Scientist: The site on ribosome hibernation promoting factor from Klebsiella oxytoca mixes acidic side chains, exposed loop backbone and nonpolar groups. A binder has to cover that surface without leaving polar atoms buried and unpaired.

The target sequence is: MQLNITGHNVEITPAMRDFVTAKFSKLEQFFDRINQVYIVLKVEKVTQIADANLHVNGGEIHASAEGQDMYAAIDGLIDKLARQLTKHKDKLKQH

The starting minibinder is: SQQQQQFQFYLRQLYRNFEQNGGDEEEIQRIQQAVAQRMSKRYLRTFEREMDYLLKEQKKKNQ

Predicted starting complex, target first:
Amino acid sequence: MQLNITGHNVEITPAMRDFVTAKFSKLEQFFDRINQVYIVLKVEKVTQIADANLHVNGGEIHASAEGQDMYAAIDGLIDKLARQLTKHKDKLKQH
Amino acid sequence: SQQQQQFQFYLRQLYRNFEQNGGDEEEIQRIQQAVAQRMSKRYLRTFEREMDYLLKEQKKKNQ
């Protein structure tokens, strides 16, 4: 799994990078067909947003989440990605 | 935004304190107090998370 992290109006700190890396490593434990992850952490006005595009076997998965702070936004993003990865995995099994 | 730029300024001061001064506690408290007084609660939560990360990283280096 290759992980690319970009910031818009936010400097990506070592703490943020480690947090994101740990969360995606945990996802990879359950979804071992994640090839590349492109995540954008951004602040728009008063909103903290975490956006991701995942390149997986059989397609791409996109999710976005907002939070009260950036770490909450990342957690929400991971939850959404986990749900979408489960749906993707289930569709592949039905064929 | 001015709040996001101000927050990045405080974060840079926090990181510089760990890099240059070994994480001087009086300076950490001064910066944390400034964030608490001048910024919204969501910025303070993020700042405290960064501070905790740096304190933990410093303890690893001292072992």
């Amino acid at each position: 799994m290759q992980l690319n992290i970009t910031g818009h109006n936010v400097e990506i700190t070592p703490a943020m990078r480690d947090f994101v890396t740990a969360k995606f490593s945990k996802l990879e434990q359950f979804f071992d067909r994640i090839n590349q992850v492109y995540i954008v952490l951004k602040v728009e006005k008063v909103t903290q947003i975490a956006d991701a595009n995942l390149h997986v076997n059989g397609g791409e998965i996109h999710a976005s989440a907002e939070g009260q702070d950036m770490y909450a936004a990342i957690d929400g993003l991971i939850d959404k990605l986990a749900r979408q990865l489960t749906k993707h995995k289930d569709k592949l099994k039905q064929h | 935004s001015q709040q996001q730029q101000q927050f990045q300024f405080y974060l840079r001061q926090l990181y510089r304190n760990f890099e240059q001064n070994g994480g001087d506690e009086e300076e950490i408290q001064r910066i944390q107090q400034a964030v608490a007084q001048r910024m919204s609660k969501r910025y303070l939560r993020t700042f405290e998370r960064e501070m905790d990360y740096l304190l933990k990283e410093q303890k690893k280096k001292n072992q």

What kind of evidence do we have?

Colleague: Every structure and outcome here is a model's prediction, untested by experiment. Each mutant is compared with the template, the best binder so far, and every swap is in the binder.

Scientist: What does Lys56Arg do? That lysine, in helix 3, has no lasting contact with the target.

Colleague: Predicted binding is essentially unchanged, so the template stays. Arginine keeps the charge and likewise finds no regular partner.

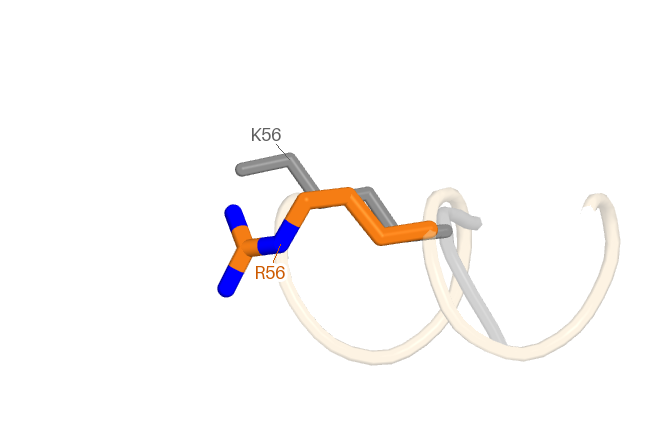
Close-up of Lys56Arg, with the old side chain gray and the new one orange; target residues, blue when shown, are too distant to appear. In every panel, a dashed line is a polar contact in that particular model; the text goes by what most predictions agree on, which may be fewer bonds.

Scientist: And Tyr53Ala? This helix 3 tyrosine lies against target Pro14, Ala15 and Asp18, and hydrogen-bonds to that aspartate.

Colleague: The mutant ranks far lower and cannot be placed reliably on the target. Alanine lacks both ring and hydroxyl, so it probably removes an anchor.

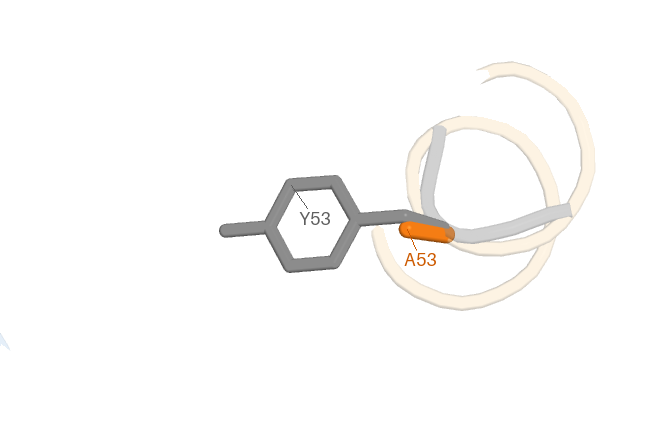
Tyr53Ala, with the old binder overlaid on the new pose and no target residue near enough to draw.

Scientist: In helix 1, Gln8 touches target Glu11 and hydrogen-bonds to its backbone. How does Gln8Tyr fare?

Colleague: It is a predicted loss, and the binder's position becomes uncertain. A rigid ring may fit beside this loop less well than a slender amide.

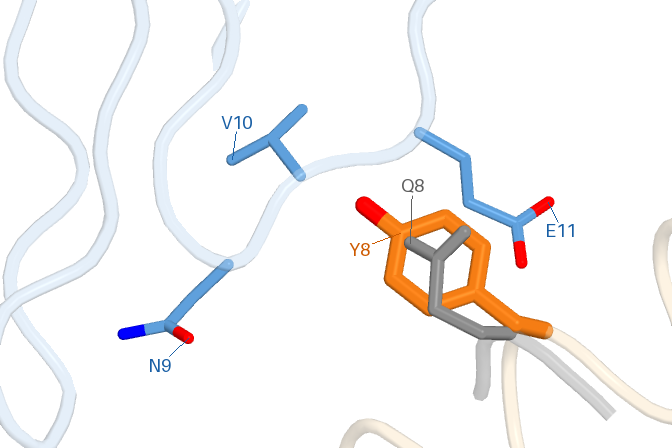
Gln8Tyr beside target Asn9, Val10 and Glu11.

Scientist: What about Arg49Tyr, where the helix 3 arginine rests against target Tyr71?

Colleague: That gives a large predicted gain and becomes the template. The tyrosine keeps the contact with target Tyr71 and also reaches Ala15 and Phe19. This largely nonpolar patch probably suits an aromatic ring better than a charged guanidinium group.

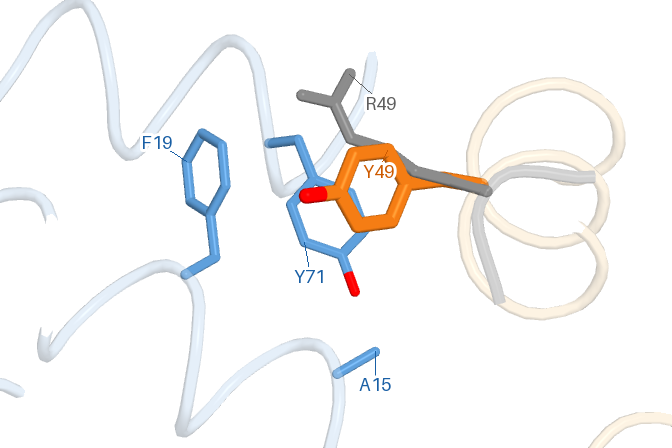
Arg49Tyr with target Ala15, Phe19 and Tyr71.

Scientist: One helical turn away, binder Arg45 lies against target Asp69. What happens with Arg45Tyr?

Colleague: It ranks slightly lower, so arginine stays. The tyrosine only grazes Asp69, and a neutral ring presumably offers a carboxylate less than a positive charge does.

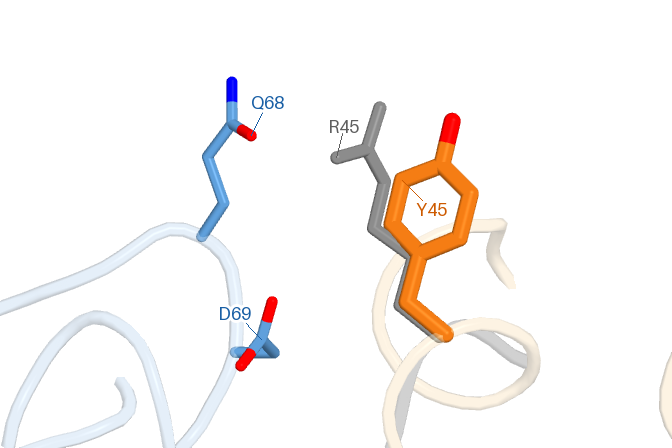
Arg45Tyr near target Gln68 and Asp69.

Scientist: And Arg45Lys, at that same contact with Asp69?

Colleague: The two rank about level, and the template is kept. Lysine forms a salt bridge with target Asp69, which suggests that either long, positive side chain serves.

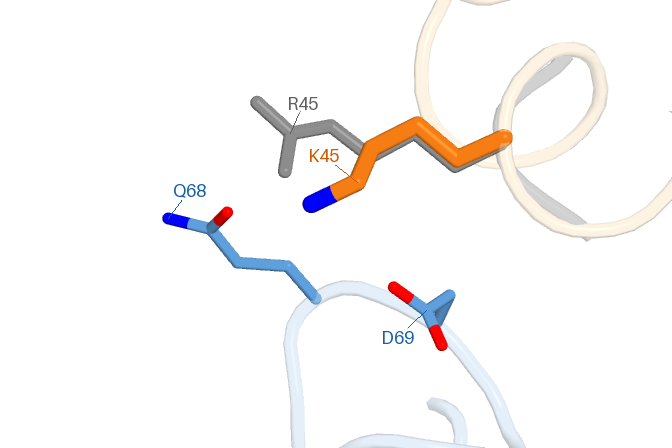
Arg45Lys near target Gln68 and Asp69.

Scientist: How does Gln8Tyr do on the template carrying Tyr49? Here the glutamine touches target Val10 and Glu11 and hydrogen-bonds to the Glu11 backbone.

Colleague: Predicted binding is greatly reduced. Tyrosine keeps both interactions with Glu11 but loses Val10. Binder Gln4 also parts from target Asn9 and Val43, and binder Tyr15 from target Thr13. The bulkier ring seems to disturb how helix 1 sits, even though the local hydrogen bond survives.

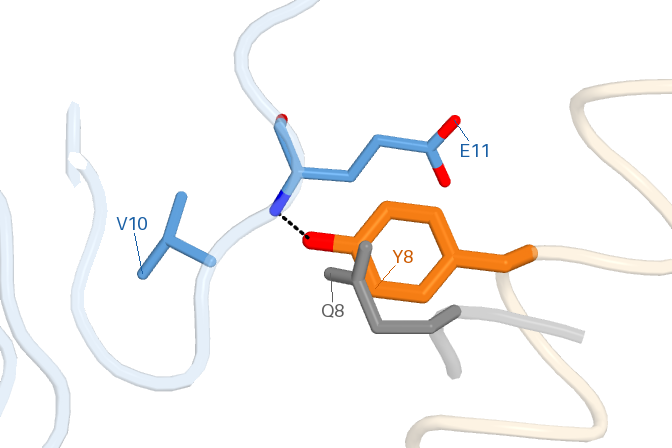
Gln8Tyr with target Val10 and Glu11.

Scientist: Gln3, in helix 1, has no persistent target partner. What comes of Gln3Glu?

Colleague: There is no appreciable change in rank, and the swap is not carried forward. Glutamate doesn't engage the target either, so its charge probably matters little there.

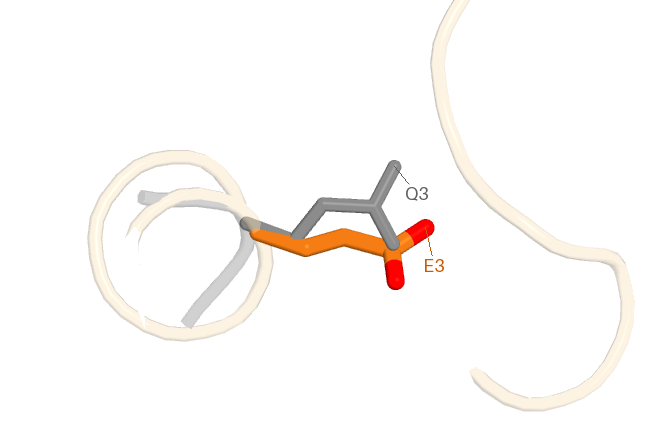
Gln3Glu, with no target residue close enough to show.

Scientist: Further along helix 1, Tyr15 sits against target Thr13 and Pro14. What does Tyr15Phe do?

Colleague: That mutant is predicted to bind far more weakly, with no dependable placement. Only the hydroxyl is removed, which implies that it matters, but the tyrosine shows no hydrogen bond to the target. The contacts don't explain a loss this large.

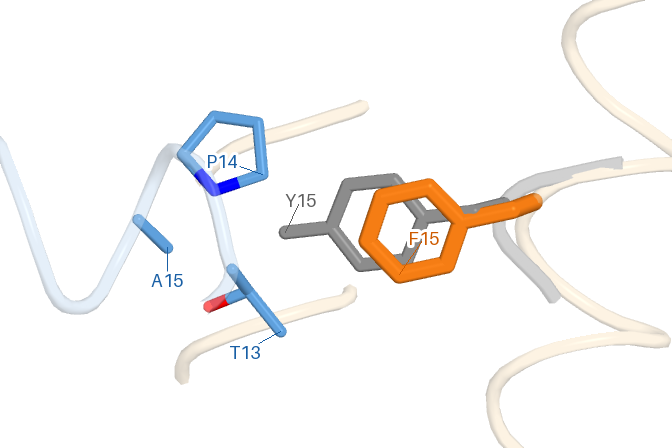
Tyr15Phe beside target Thr13, Pro14 and Ala15.

Scientist: Back at the arginine that touches target Asp69, what about Arg45Thr?

Colleague: It ranks lower. Threonine hardly reaches Asp69, and new contacts elsewhere, including binder Ser1 with target Lys45, don't compensate. Together with the tyrosine and lysine mutants, this points to a preference for length and positive charge.

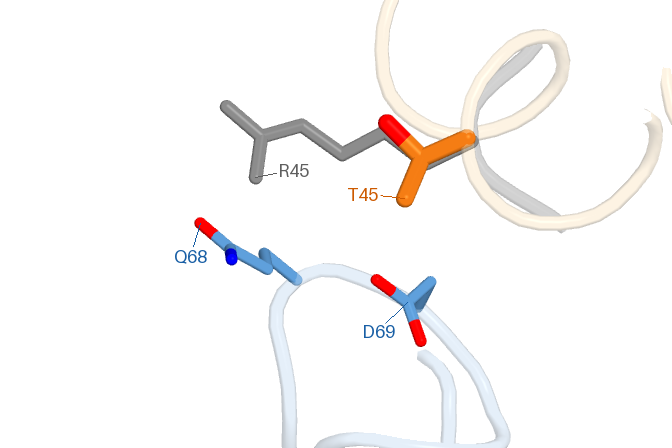
Arg45Thr near target Gln68 and Asp69.

Scientist: What does Tyr53Ala do with Tyr49 present? Binder Tyr53 still covers target Pro14, Ala15 and Asp18, with its hydrogen bond to Asp18.

Colleague: Again the predicted loss is large, and no trustworthy bound arrangement emerges. The ring at binder position 49 apparently cannot stand in for this one.

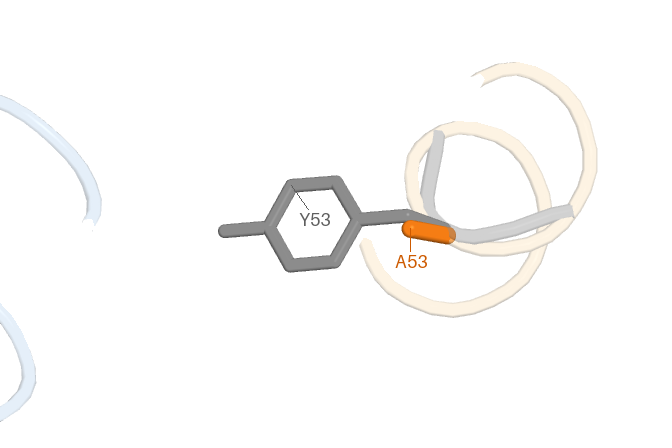
Tyr53Ala, with the old binder superimposed on the new pose and no target residue within drawing distance.

Scientist: Take Arg12Asn+Arg42Trp+Glu50Ile. In helix 1, Arg12 forms a salt bridge with target Glu11. In helix 3, Arg42 touches target Val46 and hydrogen-bonds to its backbone, while Glu50 hydrogen-bonds to target Thr13 and Tyr71.

Colleague: The combination ranks far below the template, and where it would sit is unclear. Asparagine cannot make the salt bridge, isoleucine's side chain cannot hydrogen-bond, and tryptophan adds rigid bulk. Any of these could contribute, but their effects can't be separated.

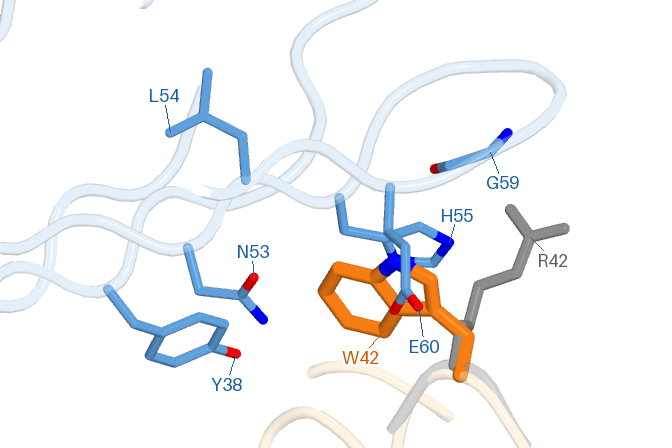
Arg42Trp, with the old binder overlaid on the new pose, near target Tyr38, Asn53, Leu54, His55, Gly59 and Glu60.

Scientist: Gln4, in helix 1, contacts target Asn9 and Val43 and hydrogen-bonds to the Asn9 backbone. How does Gln4Leu compare?

Colleague: Predicted binding is improved, making this the new template. Leucine gives up the hydrogen bond and nestles against target Val10 and Val43. Burying a nonpolar side chain against those valines is probably worth more than a hydrogen bond for which water competes.

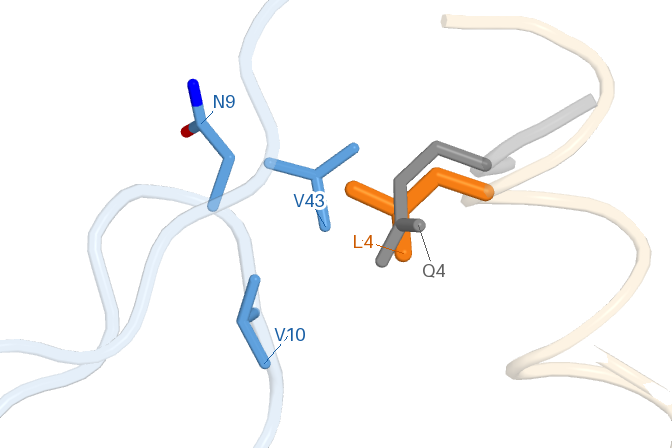
Gln4Leu with target Asn9, Val10 and Val43.

Scientist: What about Ser40Asp? That serine, in the loop before helix 3, has no consistent target contact.

Colleague: It ranks about the same, so the template keeps serine. Aspartate touches target Val46, and binder Tyr43 gains contacts with target Val43 and the Lys45 backbone. However, binder Arg42 loses its hydrogen bond to Val46, and binder Gln8 trades target Glu11 for the Asn9 backbone. These shifts may roughly cancel.

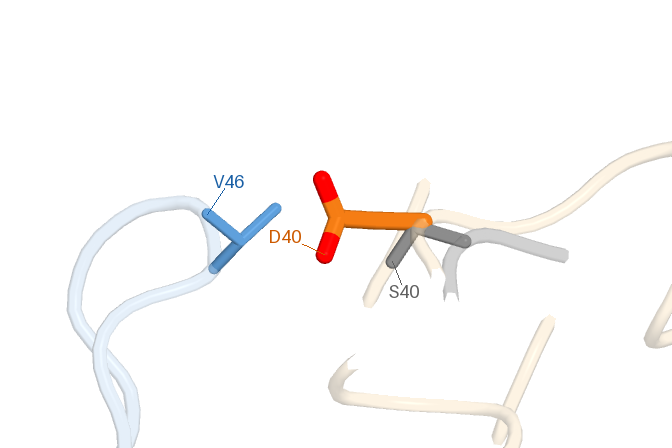
Ser40Asp beside target Val46.

Scientist: And Ser40Asp+Glu50Asp+Gln58Asn? Neither Ser40 nor helix 3's Gln58 regularly meets the target, while Glu50 leans on target Thr13 and hydrogen-bonds to it and to Tyr71.

Colleague: This mutant is predicted to bind more tightly, and all three swaps enter the template. Asp50 keeps both hydrogen bonds and now rests against target Ala15, Asp40 touches target Val46, and Asn58 stays unengaged. Binder Leu4 and Gln8 gain contacts with target Asn9, and binder Tyr43 with target Val43, while binder Arg42 loses its hydrogen bond to Val46 and Thr46 leaves target Tyr71. The shorter acid at position 50 may let the binder settle better. Still, although Ser40Asp alone is neutral, the other two are never isolated, so no single swap earns the credit.

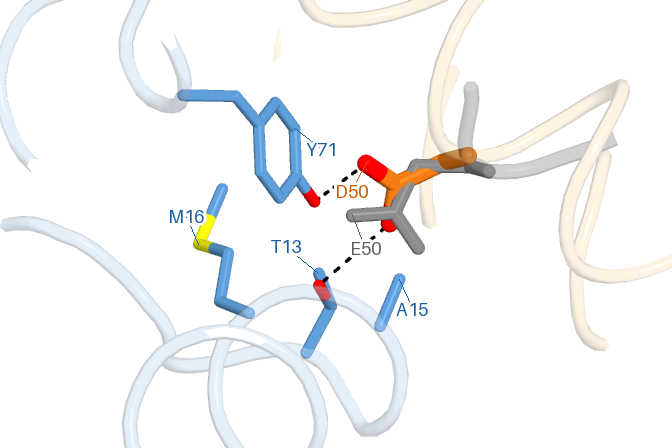
Glu50Asp with target Thr13, Ala15, Met16 and Tyr71.

Scientist: Which design ranks highest overall?

Colleague: The one carrying Gln4Leu+Ser40Asp+Arg49Tyr+Glu50Asp+Gln58Asn. It ranks far above the start, and its interface is predicted with confidence.

Its sequence is: SQQLQQFQFYLRQLYRNFEQNGGDEEEIQRIQQAVAQRMDKRYLRTFEYDMDYLLKENKKKNQ

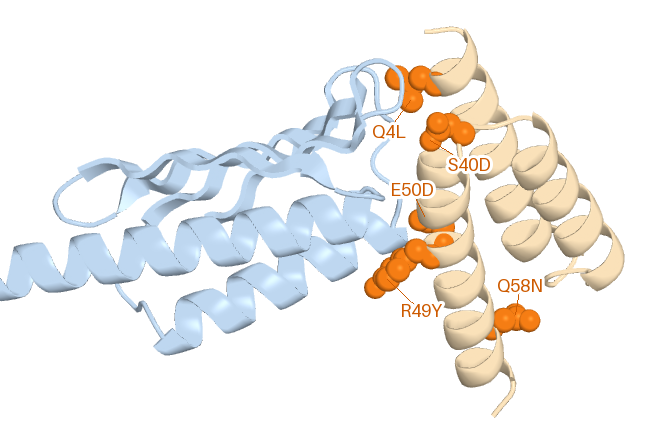
The whole final complex, with the target pale blue, the binder pale orange and side chains that differ from the start as orange spheres.

Scientist: So what does this target want from a binder?

Colleague: The predictions favor an interface carried by helices 1 and 3. On helix 3, they favor an aromatic ring at position 49 against target Phe19 and Tyr71, and tyrosine at 53 over target Pro14, Ala15 and Asp18. A long, positive side chain at 45 suits target Asp69. The best design also has an acid at 50, aspartate, accepting hydrogen bonds from target Thr13 and Tyr71.

On helix 1, they favor nonpolar leucine at 4 against target Val10 and Val43, glutamine at 8 along the target's loop backbone, and tyrosine at 15 over target Thr13 and Pro14. Binder Arg12 pairs with target Glu11, though its separate worth is unknown. Positions 3 and 56 appear indifferent to the mild swaps tried.

The predictions argue against a bulky ring at 8, removing the hydroxyl at 15, shrinking 53 to alanine, neutral residues at 45, and replacing the charged residues at 12, 42 and 50 together.